The target was a PilZ domain-containing protein from Hoeflea.

Target sequence: MPSQHAAATSSSNYLTRMALDQQERKWPRRDCSVLFNIFFMRKGVRQISKAQLRVFNISEGGLLATSRRTDIPDNFYISIGDKQMLIACAIVGRQDGMLNIRFLHDLPTVFIDVVASLQDPFALLE

Starting binder sequence: DKTINVKDPSLFLKEMREFFREYRNSGERIQRFRIKTEKYVYTVTFLLDPETKMFFLIALSRRRQ

Here is the predicted structure of the unmutated complex.
């Protein structure tokens, strides 16, 4: 079958996947408005590309975000601080300019609660 | 390895950044950062890349205290 009706059902497949992610979540999502730096490598040029995510909500297992970049690959790293800590991520859904992102390794609850409490959206960029 | 007690969320990020600064040149590739809360001790395990000095998060465990 063509990607489950790829042209007409691409958004439907993403919506279904987003709904399943919500049903399968182990932790509640907290609203937040922080920015994350990310980086990824483009194949063939050995060049590290940087971008930013604007986060809408986050949990121990993943987050929902948007970016001005349209070329973010399925696998990338979130960088906390200037290249200090790297968190491996995978995009599990792309819909309406939003990215549903899963962490490869769950993050500590206390870290997520701190992130969600931040008033300065730029606090994690440094 | 470093252990912190979470008393003030705003200090948590400062303690985490100090851990990365303190251990960046330690020579040990496996580094652990423990976070003690009232109910749990979280252990975050990092792999330190000696060339880039970046910490890759590679494991998380949690133990009731």
């Amino acid at each position: 079958m063509p990607s489950q009706h790829a042209a007409a059902t691409s958004s439907s497949n993403y919506l279904t996947r987003m709904a399943l992610d919500q049903q399968e979540r182990k932790w509640p999502r907290r609203d937040c408005s922080v920015l994350f730096n990310i980086f990824f490598m483009r194949k063939g040029v050995r060049q590290i590309s940087k971008a930013q995510l604007r986060v809408f909500n986050i949990s121990e297992g993943g987050l929902l975000a948007t970016s001005r970049r349209t070329d973010i690959p399925d696998n990338f790293y979130i960088s906390i601080g200037d290249k200090q800590m790297l968190i491996a991520c995978a995009i599990v859904g792309r819909q309406d300019g939003m990215l549903n992102i899963r962490f490869l390794h769950d993050l500590p609850t206390v870290f997520i609660d701190v992130v969600a409490s931040l008033q300065d959206p730029f606090a994690l960029l440094e | 390895d470093k252990t912190i007690n979470v008393k003030d969320p705003s200090l948590f990020l400062k303690e985490m950044r100090e851990f990365f600064r303190e251990y960046r040149n330690s020579g040990e590739r496996i580094q652990r950062f423990r976070i003690k809360t009232e109910k749990y001790v979280y252990t975050v395990t990092f792999l330190l890349d000696p060339e880039t000095k970046m910490f890759f998060l590679i494991a998380l465990s949690r133990r009731r205290q």

All structures and effects on binding described here were predicted by computer, and none was measured in the laboratory.

## Variant 1: F12V/F20I

Two phenylalanines in the binder's helix were replaced by smaller, branched residues. F12 had rested against target V110, F111 and V114, and F20 against target Q84 and M85.

The variant underperformed the starting design in silico, so the start remained the parent, the best design so far and the basis for the next edits. I20 kept both partners, but V12 reached only V110. Nearby, binder V6 lost target V110 and binder L13 lost target V114 and L118, although binder L57 gained target L107. Packing against the target's helix probably loosened, but the cost could not be assigned to either edit alone.

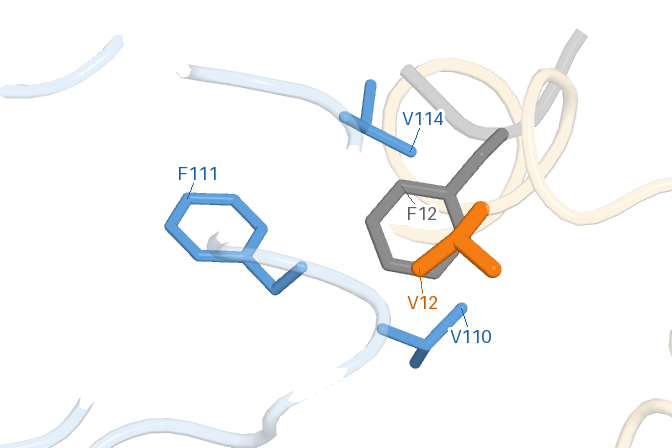
F12V is shown with the old side chain in gray, the new one in orange, and target V110, F111 and V114 in blue. Only one of the repeated predictions is pictured each time, with dashes for its possible hydrogen bonds; the text counts only contacts that most of the models share.

## Variant 2: L60T

L60, in the binder's fourth strand, had lain against the target loop residues D106, L107 and P108. It was changed to the smaller, polar threonine.

In silico, this variant outperformed the parent by a wide margin. T60 gave up the leucine's packing and formed a hydrogen bond to the backbone of target D106. Loops often leave backbone groups exposed, so a short polar side chain may have suited this spot better than a hydrocarbon one. L60T was carried forward in the new parent.

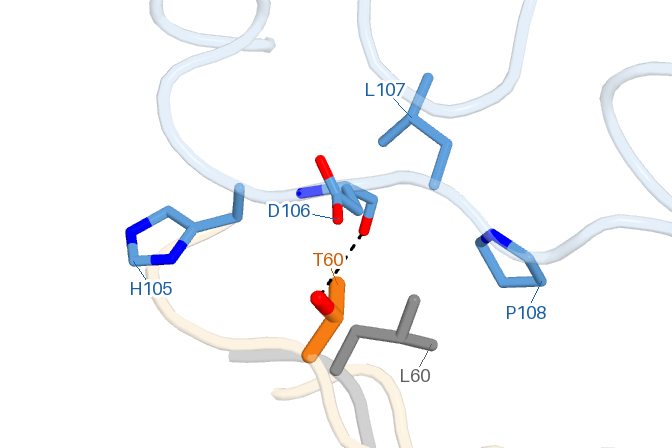
L60T is shown beside target H105, D106, L107 and P108.

## Variant 3: F12S

Serine replaced binder F12, the helix residue whose ring had covered target V110, F111 and V114.

The variant underperformed severely in silico, and the binder could no longer be placed on the target with confidence. A small hydroxyl-bearing side chain presumably could not fill the space between these hydrophobic surfaces. Because the edit was made alone, it marked position 12 as a likely anchor of the interface.

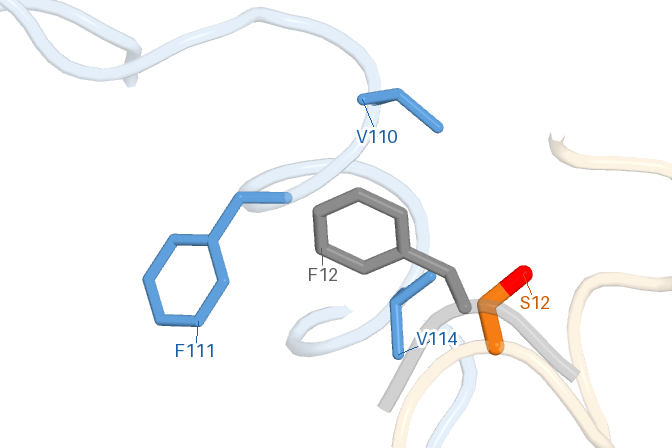
F12S is shown with target V110, F111 and V114.

## Variant 4: R62H

R62, far along the binder's fourth strand, had made no consistent contact with the target. It was exchanged for histidine.

The two designs performed about equally in silico, and the parent was retained. H62 found no regular partner either, which suggested that the arginine's length and charge had contributed little.

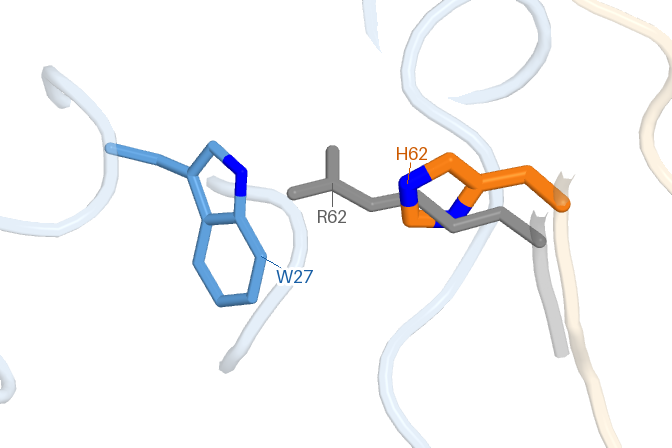
R62H is shown with target W27.

## Variant 5: V6W/I58Y

Large aromatic residues were introduced at two binder positions. V6, in the first strand, had touched target V110, while I58, in the fourth, had hydrogen-bonded through its backbone to target H105.

This pair underperformed the parent greatly in silico. Both interactions nevertheless survived. Binder L57 shifted from target H105 to I87, and binder F55 gained packing against target Q84. The bulky rings may have been hard to accommodate, but these modest rearrangements did not explain so large a loss or show which edit caused it.

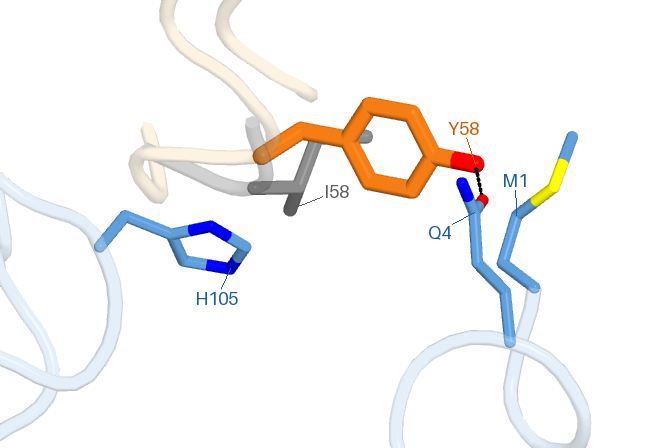
I58Y is shown with target M1, Q4 and H105.

## Variant 6: M54E

M54, in the binder's fourth strand, had leaned on target K83 and L86. The edit put a negatively charged glutamate in its place.

The variant roughly matched the parent in silico and was not carried forward. E54 preserved the packing and added a salt bridge to K83. Burying part of a charged group costs favorable interactions with water, which may have offset the new attraction.

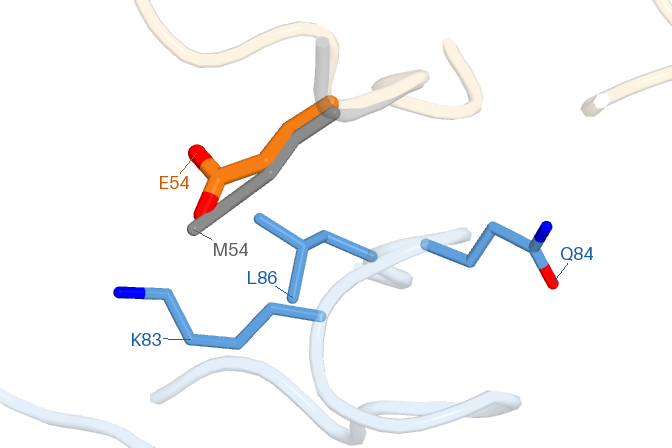
M54E is shown beside target K83, Q84 and L86.

## Variant 7: R62K

Binder R62, which had lacked a stable partner on the target, was changed to lysine, preserving the positive charge.

Performance in silico was essentially unchanged, and the parent stayed. K62 also formed no lasting contact, so the form of the charged group appeared unimportant here.

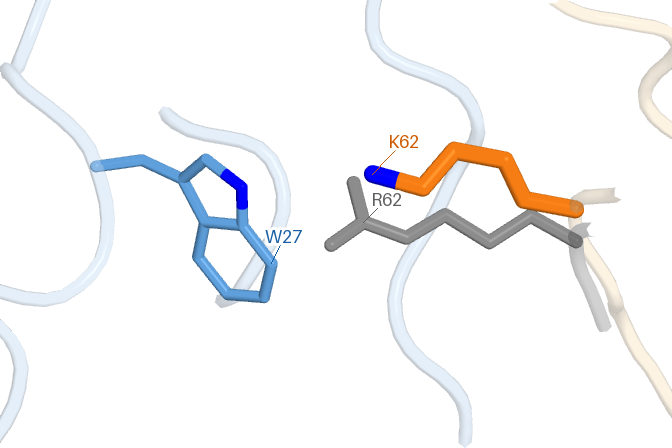
R62K is shown with target W27.

## Variant 8: L13M/M16G

Two edits fell on the same face of the binder's helix. L13 had nestled against target V114, L118 and L124, and M16 against target M85 and F111.

In silico, the variant underperformed by a large margin, and no reliable bound arrangement emerged. Glycine removed a hydrophobic side chain and tends to destabilize helices, while methionine is more flexible than the leucine it replaced. M16G was chemically the more drastic edit, but the two were not tested separately.

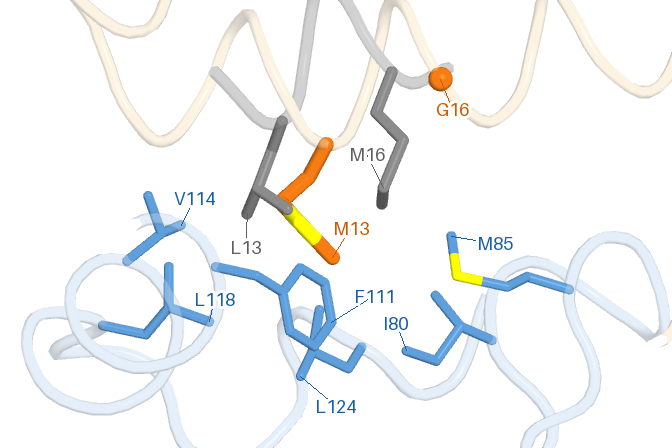
L13M/M16G is shown among target I80, M85, F111, V114, L118 and L124.

## Variant 9: R62N

The short, neutral asparagine replaced binder R62, a strand residue with no persistent hold on the target.

The variant came out about level with the parent in silico and was set aside. N62 likewise made no dependable contact. Together with the histidine and lysine results, this implied that position 62 tolerated polar residues of quite different size and charge.

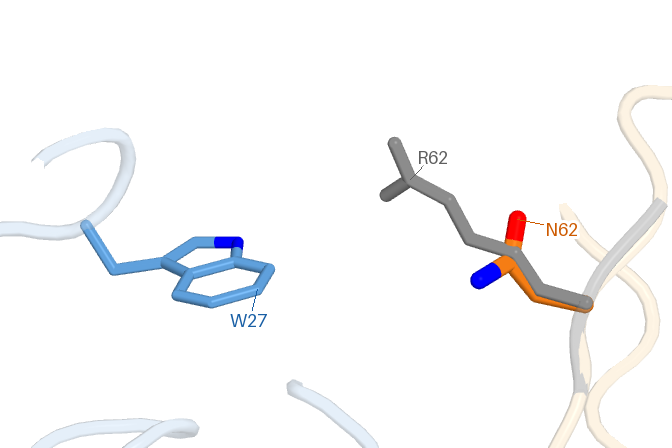
R62N is shown with target W27.

## Variant 10: Y42H/A59G

Y42, in the binder's third strand, had sat against target P108 and was changed to histidine. A59, in the fourth strand, had only grazed target H105 and was reduced to glycine.

The combination underperformed the parent in silico. H42 still met P108, G59 still brushed H105, and binder F55 gained packing on target Q84, so the contacts offered no clear explanation. A smaller, more polar ring may have covered the proline less well, or glycine may have loosened the strand.

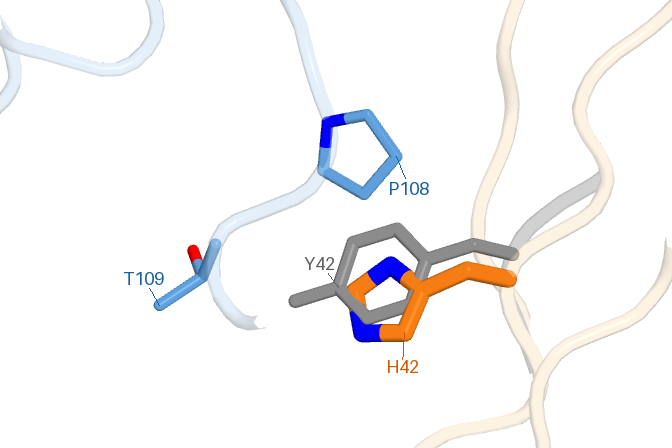
Y42H is shown beside target P108 and T109.

## Variant 11: R17K/I58R

Lysine replaced R17 in the binder's helix, and arginine replaced I58 in its fourth strand. R17 had hydrogen-bonded to the backbone of target A123 and E126, and the backbone of I58 to target H105.

The result was a design that underperformed in silico. Those hydrogen bonds all persisted, but binder M16 lost contact with target M85. Lysine may have held the target loop less well than arginine's broad guanidinium group, or the strand may have missed the β-branched isoleucine, which favors an extended backbone. The paired edits left both possibilities open.

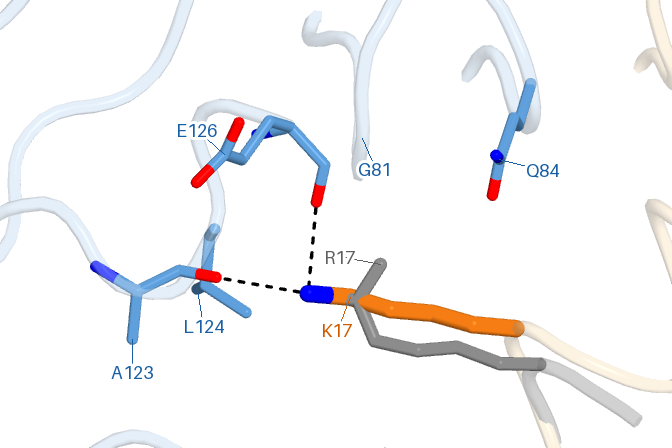
R17K is shown with target G81, Q84, A123, L124 and E126.

## Variant 12: F12Y

This edit added a hydroxyl group to binder F12, whose ring had been seated on V110, F111 and V114 of the target's helix.

The tyrosine variant underperformed the parent in silico. Y12 retained F111 and V114 but lost V110, while binder T60 picked up target P108. The hydroxyl probably fitted poorly in this nonpolar patch. The penalty was smaller than with serine, consistent with a site that favored both bulk and hydrophobicity.

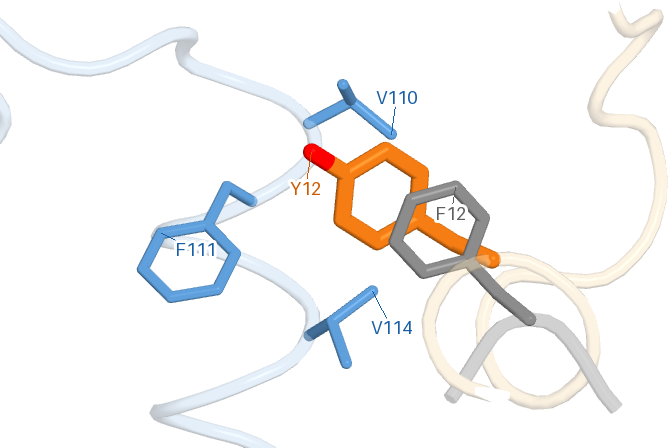
F12Y is shown with target V110, F111 and V114.

## Variant 13: F20M/M54Y

The binder lost an aromatic ring from its helix and gained one on its fourth strand. F20 had contacted target Q84 and M85, and M54 had contacted target K83 and L86.

Together, the edits underperformed in silico. Both new residues kept the old partners, and binder P9 and Y42 gained contacts with target V114 and T109, respectively. Added contacts thus did not ensure a better design. Flexible methionine may have packed less snugly than phenylalanine, or tyrosine may have been awkward at position 54, but neither effect was isolated.

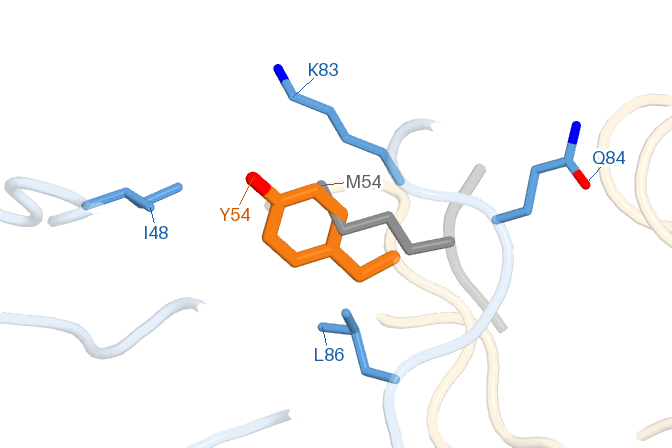
M54Y is shown with target I48, K83, Q84 and L86.

## Variant 14: Y40D/A59G

Aspartate replaced Y40, a residue of the binder's third strand that had not regularly reached the target. Glycine again replaced binder A59, which had skimmed target H105.

In silico, the variant was on a par with the parent, which was kept. D40 made no sustained contact, and G59 remained at the fringe of H105. Since A59G was tolerated here, Y42H became the likelier source of the loss in variant 10, although A59G was never examined alone.

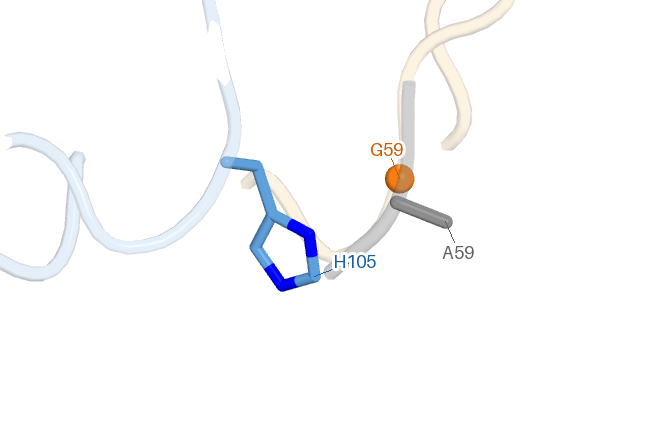
A59G is shown beside target H105.

## Variant 15: Y42F/F56V

Binder Y42, which had rested on target P108, lost its hydroxyl group. Binder F56, in the fourth strand, had spanned target Y77 and L86 and was shortened to valine.

This variant underperformed the parent heavily in silico. F42 touched target T109 and V110 as well as P108, whereas V56 kept L86 but fell short of Y77. Loss of aromatic packing against the target's strands was a plausible cause, though a contribution from Y42F could not be excluded.

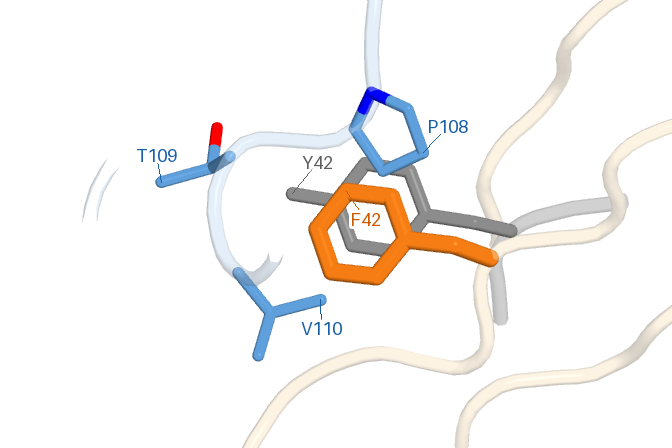
Y42F is shown with target P108, T109 and V110.

## Variant 16: V6L/V44M

Two binder valines were replaced by longer hydrophobic residues. V6, in the first strand, had touched target V110, and V44, in the third, had touched target P108.

The variant outperformed the parent in silico, and both edits were carried forward. L6 and M44 kept the same partners, while the packing around them shifted. Binder L13 gained target F111, and binder T60 gained target H105. Binder F12, I35 and L57 lost target V114, V110 and H105, respectively. The longer side chains may have filled the space near the start of the target's helix more completely, but the gain could be credited only to the pair.

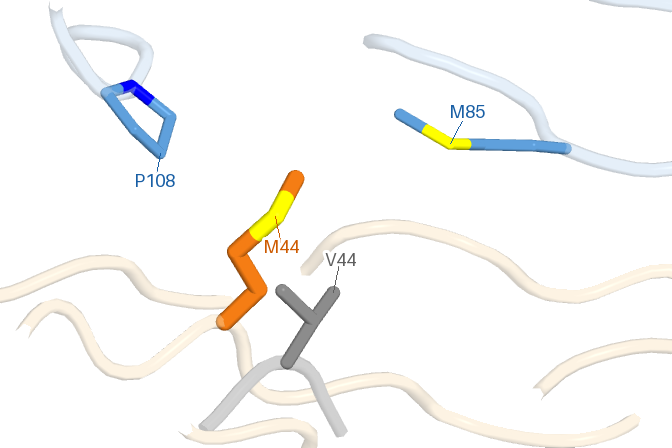
V44M is shown with target M85 and P108.

## Variant 17: M54Q

Glutamine, polar but similar in length to methionine, replaced binder M54, which had lain against target K83 and L86.

The edit made no appreciable difference in silico and was not adopted. Q54 maintained the same packing, as glutamate had earlier. A side chain of about this reach seemed sufficient, whether nonpolar, polar or acidic.

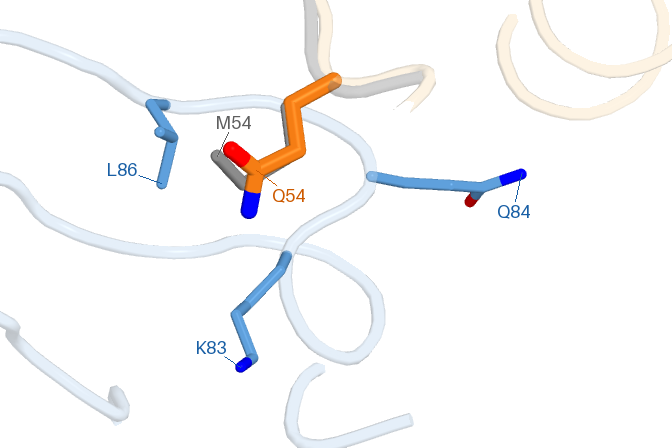
M54Q is shown beside target K83, Q84 and L86.

## The final design

The best design was variant 16, which carried V6L/V44M/L60T. It far outperformed the starting binder in silico, and its interface was predicted with confidence.

Final binder sequence: DKTINLKDPSLFLKEMREFFREYRNSGERIQRFRIKTEKYVYTMTFLLDPETKMFFLIATSRRRQ

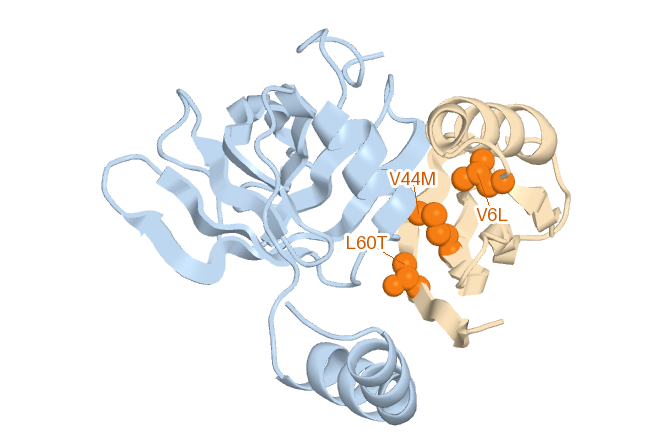
The final complex is shown with the target in pale blue, the binder in pale orange, and the side chains changed by V6L/V44M/L60T as orange spheres.

The predictions favored a binder that combined strand pairing with hydrophobic packing. Binder F55 and L57 paired backbone to backbone with the target strand bearing Q84 and L86, and the backbone of binder I58 bonded to target H105. Alongside them, the aromatic F56 covered target Y77 and L86. The clearest single gain came at binder position 60, where threonine hydrogen-bonded to the backbone of target D106.

On the binder's helix, the favored residues were the large, nonpolar F12, L13, M16 and F20, which covered a surface including target M85, V110, F111 and V114. Binder R17 secured the backbone of target A123 and E126. Around target P108 and V110, the predictions preferred leucine at binder position 6 together with methionine at 44, with tyrosine retained at 42. Binder position 54 accepted glutamate or glutamine, and position 62 accepted several polar residues, although these were tried before R62 settled against target W27 in the final model.

The predictions argued most directly against serine or tyrosine in place of binder F12. Less directly, because the edits came in pairs, they discouraged shrinking binder M16, F20, Y42 or F56, placing bulky aromatics at both 6 and 58, and combining R17K with I58R.